# Fitting a nanobody to the helices and strands of a bacterial stress protein

How does a binder grip a surface where greasy side chains, charged groups and bare backbone sit side by side? Covering hydrocarbon is generally favorable, but a polar group that loses its water needs a new partner. This site on a stress protein from Paenibacillus poses both problems at once.

Target sequence: MYEHLVLLKVKDSFTAEQREETVKKALAFKEEVPGILGISAGVIETENPQHKQGFALALRLTFEDKQACLHYDAHPAHQAFLKEVGPYIEEIIIADYPF

Starting nanobody: QVQLVESGGGLVQPGGSLRLSCAASGFTISDNVMSWVRQAPGEGFEWVSSILWNGVTIDGDSAKGRFTTSRDDAKNTLYLQMSNLQPEDTGVYYCATAGGFTIGGRYDSWGQGTQVTVSS

The two are predicted to dock like this:
């Protein structure tokens, strides 16, 4: 299996409502993209600012294998998500690993 | 050593077009988020557009419908095709990167810039 973890830091202009809508769009990948075994996404509620480091959104996708993750990267649903959310993103951390 | 060199600026009439180039060395542009940023006289920096590692382009409000960002991975070169230029597009245009995953934020590496002047 292959894990894909994402943390997003977003502009202050990206409202709480927009953040929640982004989470819903990310969760929809489960139905739109082949090879996703599991997904979670949420608005980060970490209370300690030193632990949070200003990141606002987290996504976790579990794929069948690395090839499924590579296909997701190029998939139209993912590309549309990036075009829509990208203008509001300041930083991204990505962690990919097999397990 | 990371280097970014912009070119292709110049004087153009309103409604005109220009194509900017940014030659990169010391790193692979397709592994990074690459951005175009501009500065009008007496103003701060404005993010124009970005291109992601997977080729997805993300446009700022000023670029939508008029500017197209692209890259040539074999030449390690970033491009900005500008059309329907107006006087408010006048400024110095920079290509920039933060050595990773910054979109529209703080940048660690910048070129020297290329001047675009739109005047009748």

All structures and outcomes here are computational predictions, untested by experiment. Residues are numbered sequentially along each chain, without an antibody numbering scheme. Each variant mutates the parent sequence, meaning the best nanobody so far.

At the start, the nanobody's CDR2 loop lies mainly against helical target residues between Asp73 and Pro87, while its CDR3 loop meets target Ile89 and Ile92.

## CDR2 and the aromatic residue in CDR3

Problem: What does Asn54Trp do in CDR2?

Solution: Computed binding goes down. Asn54 hydrogen bonds to the backbone of target Asp73, whereas the variant has no reliable pose. A bulky indole probably cannot stand in for the small amide.

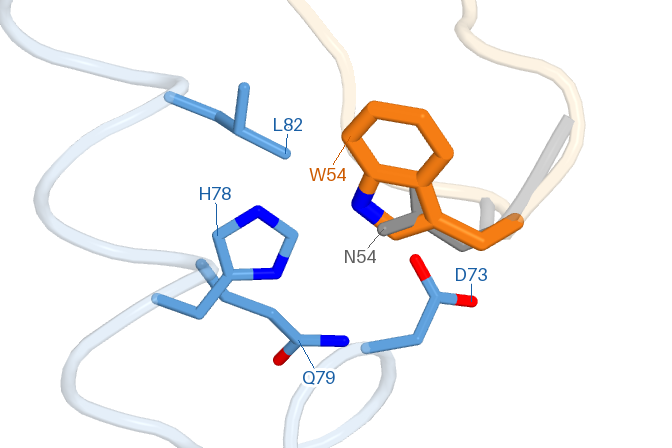
Asn54Trp is overlaid on the parent pose near target Asp73, His78, Gln79 and Leu82, with the old side chain gray, the new one orange and target residues blue. The close-ups each come from a single predicted structure, whose polar contacts are dashed; a bond that most other predictions lack is treated as absent in the text.

Problem: What comes of adding a hydroxyl in CDR3 with Phe101Tyr?

Solution: The modelled interface improves, and the mutation is kept. Phe101 makes a backbone hydrogen bond with target Ile92. Tyr101 instead bonds to the backbone of target Gly86 and rests against Gly86, Ile89 and Ile92. This seems to outweigh the loss of packing by nanobody Trp47 and Trp53 and of a hydrogen bond from its Thr57.

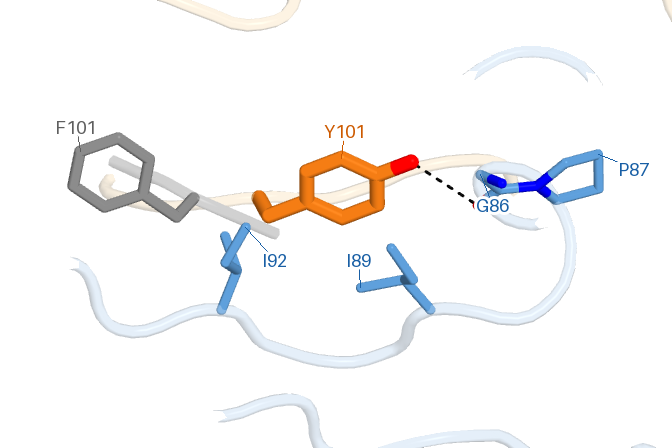
Phe101Tyr is shown with target Gly86, Pro87, Ile89 and Ile92.

Problem: How does the shorter side chain of Leu52Val fare?

Solution: Computed binding drops sharply. Leu52 touches target Leu82, and with valine the nanobody cannot be placed with confidence. Valine may lack the reach for this hydrophobic contact.

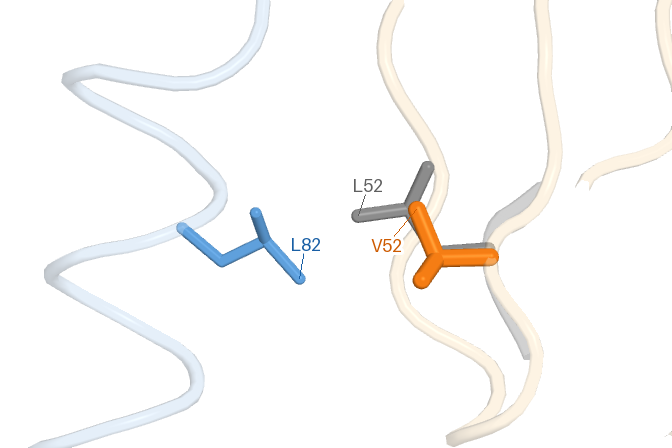
Leu52Val appears beside target Leu82.

Problem: What happens when Tyr101His swaps one ring for another?

Solution: The modelled interface deteriorates badly. Tyrosine's contacts with target Gly86, Ile89 and Ile92 give way to an uncertain pose. The smaller, more polar imidazole is probably a poor partner for two isoleucines.

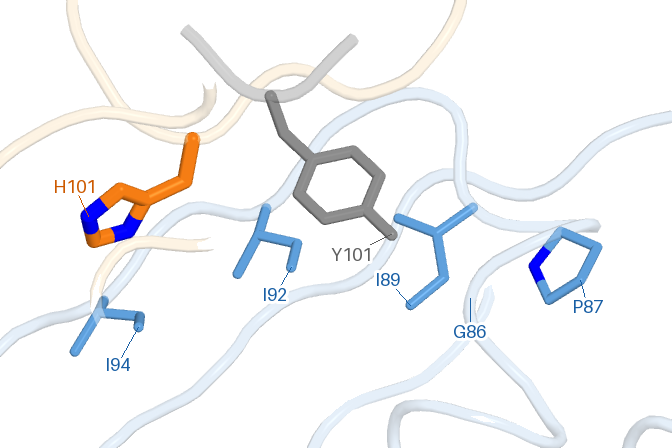
Tyr101His is drawn among target Gly86, Ile89, Ile92 and Ile94.

Problem: What follows from removing a side chain with Ile58Gly?

Solution: Computed binding goes far down. Ile58 covers target Gly86 and Pro87, while the variant finds no dependable position. Glycine presumably gives up that packing and may loosen the chain.

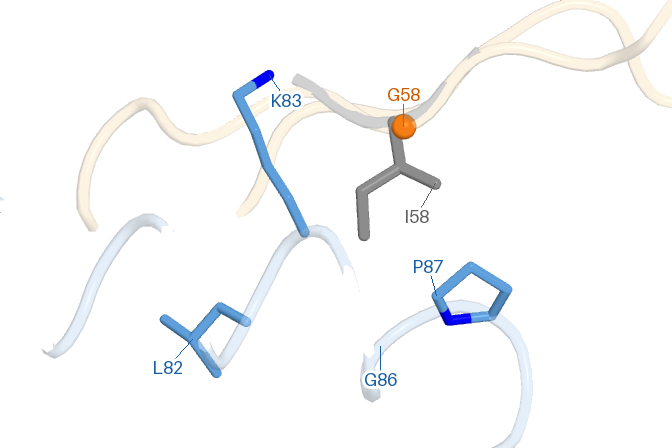
Ile58Gly is laid onto the parent pose by target Leu82, Lys83, Gly86 and Pro87.

Problem: How does Asn54Arg + Ile103Val, one mutation in each loop, turn out?

Solution: The modelled interface is much worse, with no trustworthy pose. In the parent sequence, Asn54 touches target Asp73 and bonds to its backbone, while Ile103 only grazes target Lys11 and Gly86. Either mutation could be responsible.

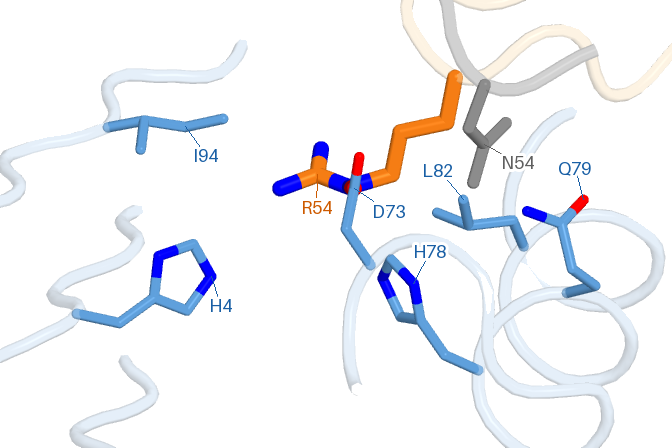
Asn54Arg is shown with target residues including Asp73, His78, Gln79 and Leu82.

## The strand edge and its surroundings

Problem: What does Gly104Thr do further along CDR3?

Solution: Computed binding goes up, making this the parent sequence. Gly104 has no lasting contact, but Thr104 lies against target Lys11 and Pro87 and bonds to the backbone of target Ile89 through both its backbone and its side chain. Polar backbone is a natural partner for a hydroxyl, which may explain part of the gain.

Nanobody Trp47 and Trp53 also regain their packing, and Tyr101 trades its contacts with target Gly86 and Ile89 for a backbone bond with Ile92.

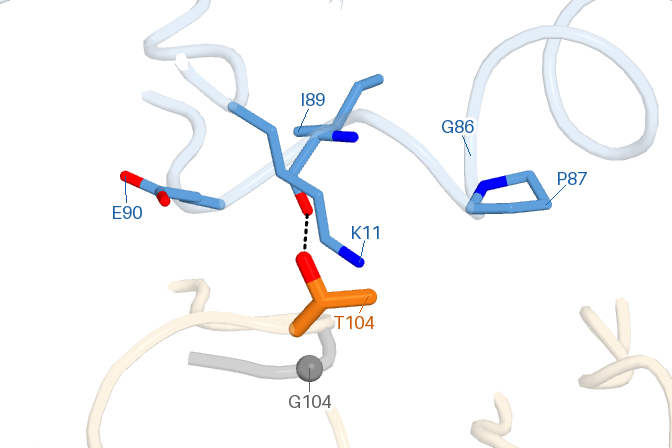
Gly104Thr is shown near target Lys11, Pro87 and Ile89, with the old binder laid onto the new pose.

Problem: What is the effect of Asn54Asp + Tyr101Thr?

Solution: Computed binding falls steeply, and the pose becomes unreliable. Aspartate brings a like charge to the position that bonds to target Asp73, and threonine removes the ring covering target Ile92 and Ile94. Both are plausible causes, which this variant cannot separate.

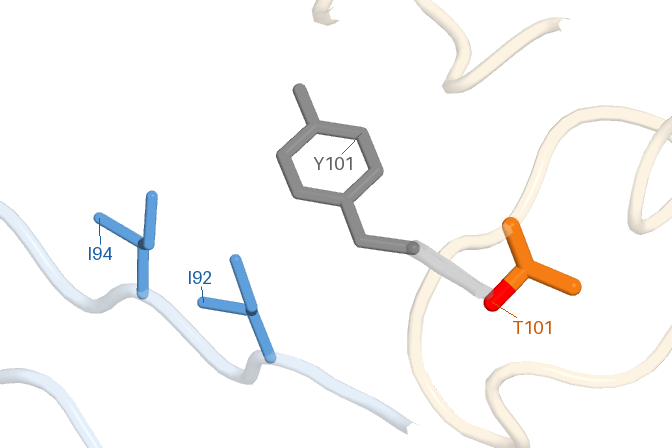
Tyr101Thr is overlaid on the parent pose beside target Ile92 and Ile94.

Problem: Does Asn32Ser, in CDR1, make a difference?

Solution: The modelled interface deteriorates greatly. Asn32 has no steady contact with the target, yet the variant lacks a convincing pose. The contacts do not explain this.

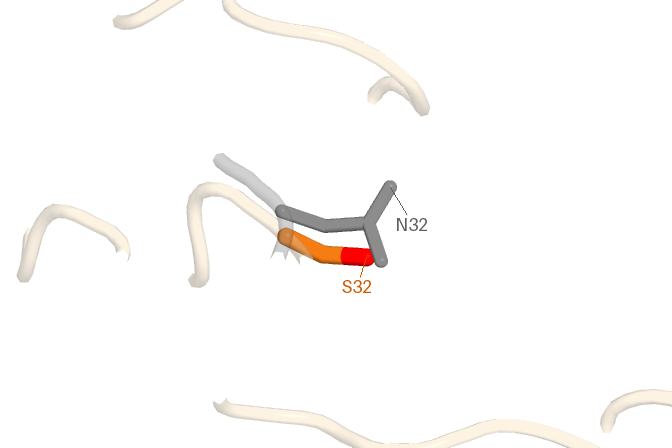
Asn32Ser is shown with no target residue close enough to draw.

Problem: What about Ile58Val, which removes one carbon?

Solution: Computed binding goes down heavily. Isoleucine's packing against target Gly86 and Pro87 gives way to an unsettled pose, as it does with glycine. The position appears to need isoleucine's full reach.

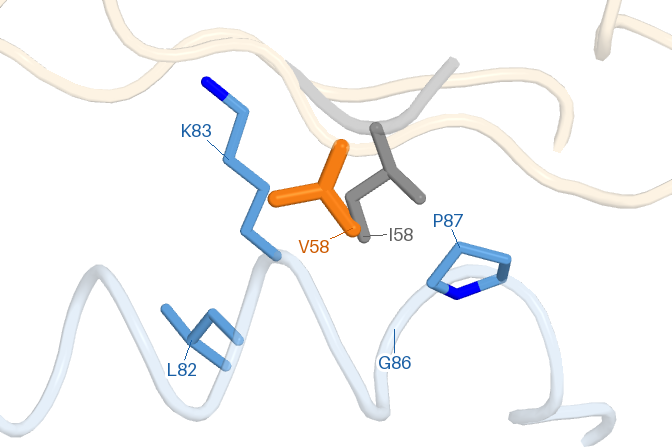
Ile58Val appears with target Leu82, Lys83, Gly86 and Pro87.

Problem: How does Tyr101Ser, a hydroxyl without a ring, perform?

Solution: The modelled interface suffers severely. Tyr101 pairs with the backbone of target Ile92 and covers Ile92 and Ile94, but serine yields no clear placement. Together with histidine, this suggests a need for a large, mostly hydrophobic ring.

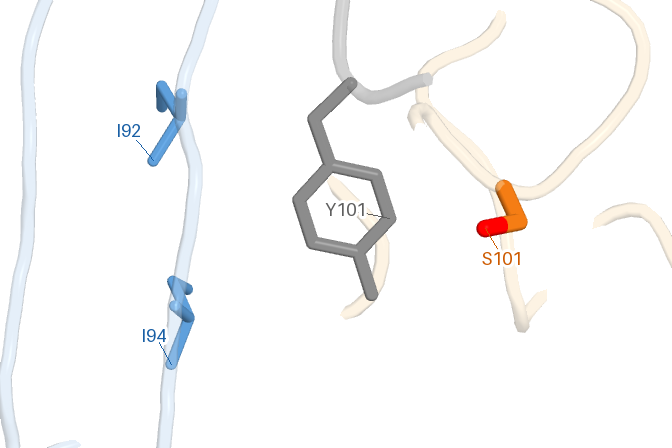
Tyr101Ser is laid onto the parent pose next to target Ile92 and Ile94.

Problem: What happens when Gly105Ser adds a small polar side chain?

Solution: Computed binding is far lower. Gly105 only brushes target Glu90, so lost contact hardly explains the variant's uncertain pose. The loop may need a backbone shape that glycine adopts most easily.

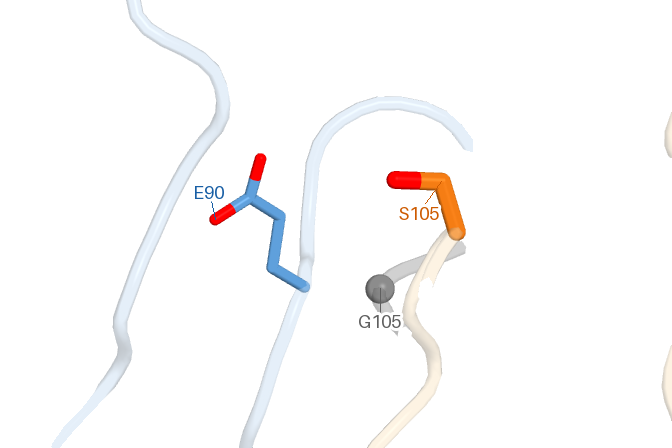
Gly105Ser is overlaid on the parent pose near target Glu90.

Problem: And the longer, nonpolar side chain of Gly105Met?

Solution: The modelled interface again deteriorates badly, with no reliable pose to replace the light touch on target Glu90. Two such different side chains faring alike point to limited room or a backbone constraint.

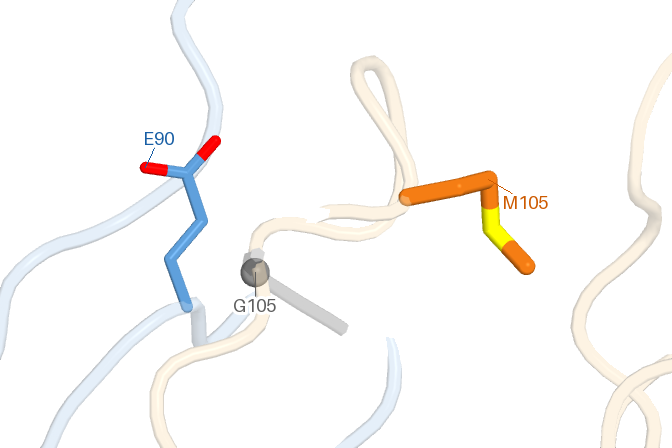
Gly105Met is placed on the parent pose beside target Glu90.

## Around the target's glutamates and lysines

Problem: What does a positive charge from Gly100Arg do in CDR3?

Solution: Computed binding goes up strongly, and the mutation is carried forward. Gly100 has no stable contact, whereas Arg100 lies along target Glu91 and forms a salt bridge with it. Reaching this acid is the likely source of the gain.

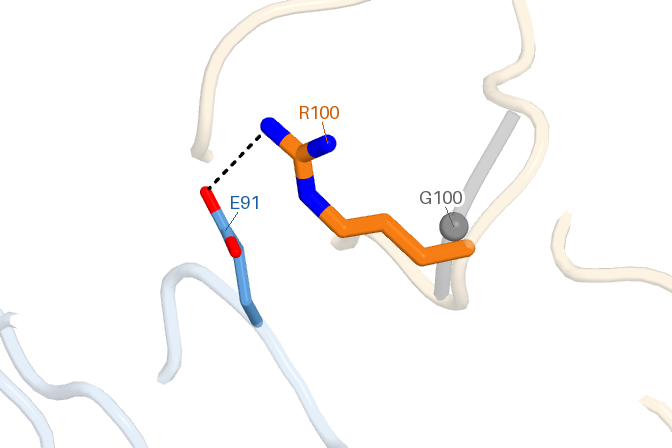
Gly100Arg is shown with target Glu91.

Problem: How does Met34Val + Gly99Arg, spanning CDR1 and CDR3, compare?

Solution: The modelled interface improves, and both mutations join the parent sequence. Neither position steadily touches the target before or after, so the contacts offer no explanation and neither mutation can take the credit alone.

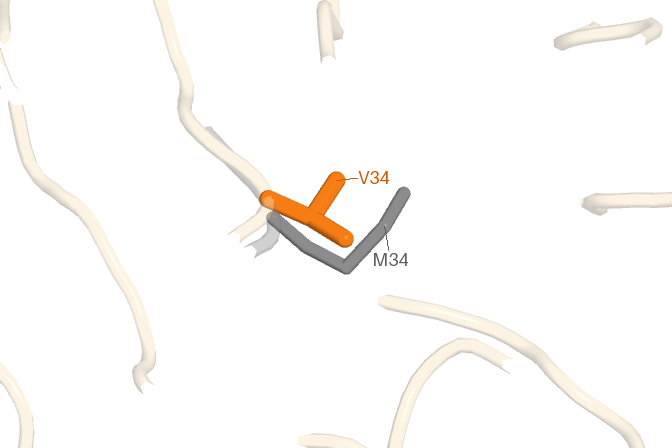
Met34Val appears with no target residue near enough to show.

Problem: What results from the added bulk of Thr102Trp?

Solution: Computed binding drops a long way. Thr102 skims target Glu90 and Glu91, and Trp102 settles against Glu91. However, nanobody Trp53, Thr57 and Ile58 lose contacts with target Ile92, Lys83 and Leu82, respectively. The indole may shift CDR2 out of position.

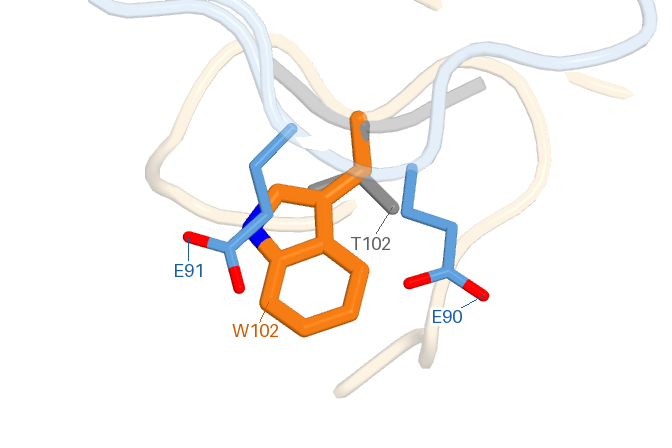
Thr102Trp is drawn beside target Glu90 and Glu91.

Problem: What if Arg100Asn + Thr104Asp makes CDR3 more negative?

Solution: The modelled interface deteriorates sharply, leaving no credible pose. Asparagine cannot make arginine's salt bridge to target Glu91, and a charged aspartate cannot donate a side-chain hydrogen bond to the backbone of target Ile89. Either loss, or both, may matter.

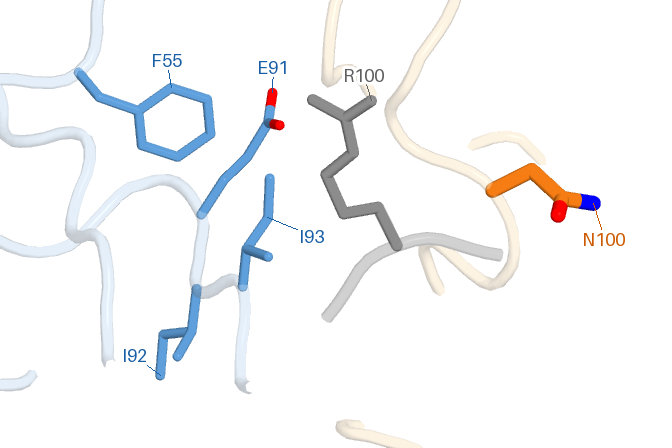
Arg100Asn is overlaid on the parent pose near target Phe55, Glu91, Ile92 and Ile93.

Problem: Where does Thr57His + Ile103Thr lead?

Solution: Computed binding goes down a great deal. Thr57 hydrogen bonds to target Lys83, which His57 hardly reaches. Thr103 keeps the backbone bond with target Glu90 but exchanges packing against target Gly86 and Ile89 for a bond to the Ile89 backbone.

Elsewhere in the nanobody, Tyr101 and Thr104 gain contacts while Trp53 and Ile58 lose some. The new contacts apparently fail to compensate, though each mutation's share is unknown.

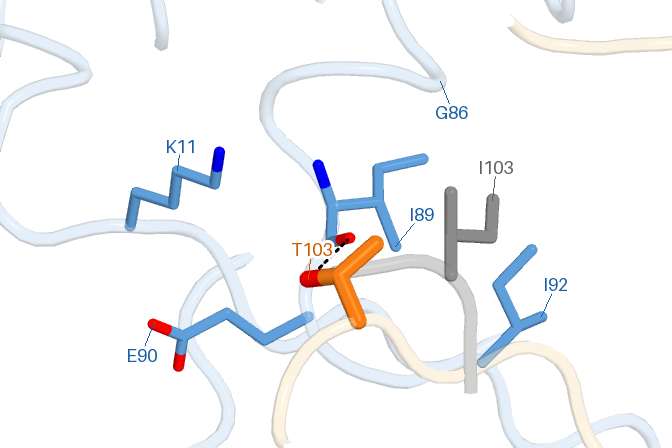
Ile103Thr is shown with target Lys11, Gly86, Ile89, Glu90 and Ile92.

Problem: What does the long, positive side chain of Thr104Arg do?

Solution: Computed binding holds about level, so the parent sequence stays. Like threonine, arginine touches target Lys11 and Pro87 and pairs with the backbone of Ile89. Its side-chain hydrogen bond goes to the backbone of target Pro87 instead, its charge sits near the positive Lys11, and nanobody Gly105 loses a backbone bond with target Glu90. The preserved packing and pairing may be what counts.

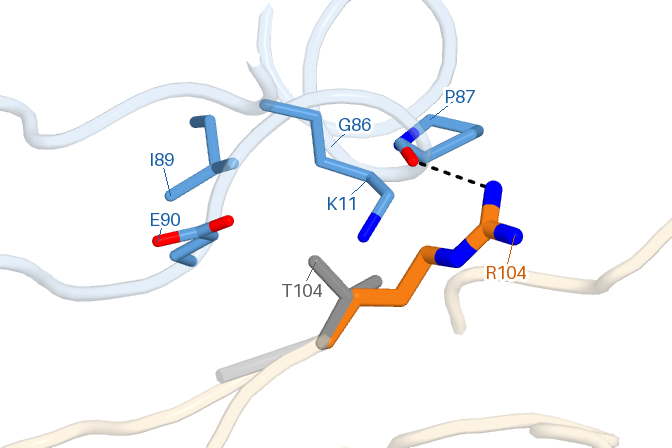
Thr104Arg appears with target Lys11, Pro87, Ile89 and Glu90.

## The whole interface

The best design carries Met34Val + Gly99Arg + Gly100Arg + Phe101Tyr + Gly104Thr. Its computed binding is far above that of the starting nanobody, and its interface is predicted with confidence.

Final nanobody: QVQLVESGGGLVQPGGSLRLSCAASGFTISDNVVSWVRQAPGEGFEWVSSILWNGVTIDGDSAKGRFTTSRDDAKNTLYLQMSNLQPEDTGVYYCATARRYTITGRYDSWGQGTQVTVSS

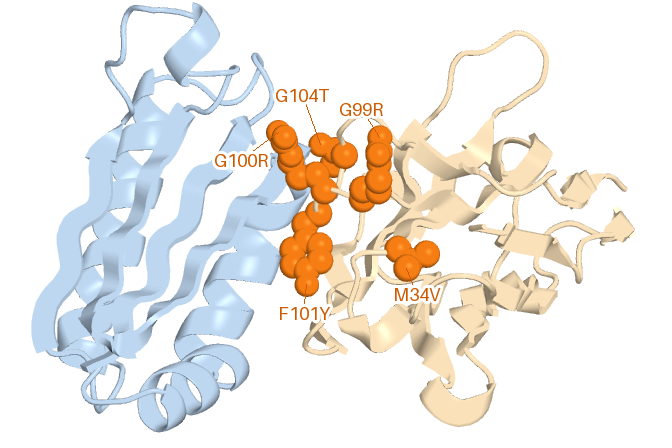
The final complex shows the target in pale blue and the nanobody in pale orange, with mutated side chains as orange spheres.

On the helical side, the predictions favor keeping CDR2 intact. Hydrophobic Leu52 and Ile58 together cover target Leu82, Gly86 and Pro87, while the small, polar Asn54 and Thr57 bond to target Asp73 and Lys83. Nanobody Trp47, Trp53 and Val56 add further packing.

Along the strand, they favor a CDR3 that pairs with the backbone of target Ile89, Glu90 and Ile92. It offers arginine at 100 for target Glu91, tyrosine at 101 for target Ile92 and Ile94, and hydrophobic Ile103 for target Ile89, followed by a hydrogen bond donor such as threonine or arginine at 104 and glycine at 105.

In the nanobody, the predictions disfavor shortening Leu52 or Ile58, shrinking Tyr101, placing tryptophan at 54 or 102, and assuming that residues with little target contact, such as Asn32, are free to change.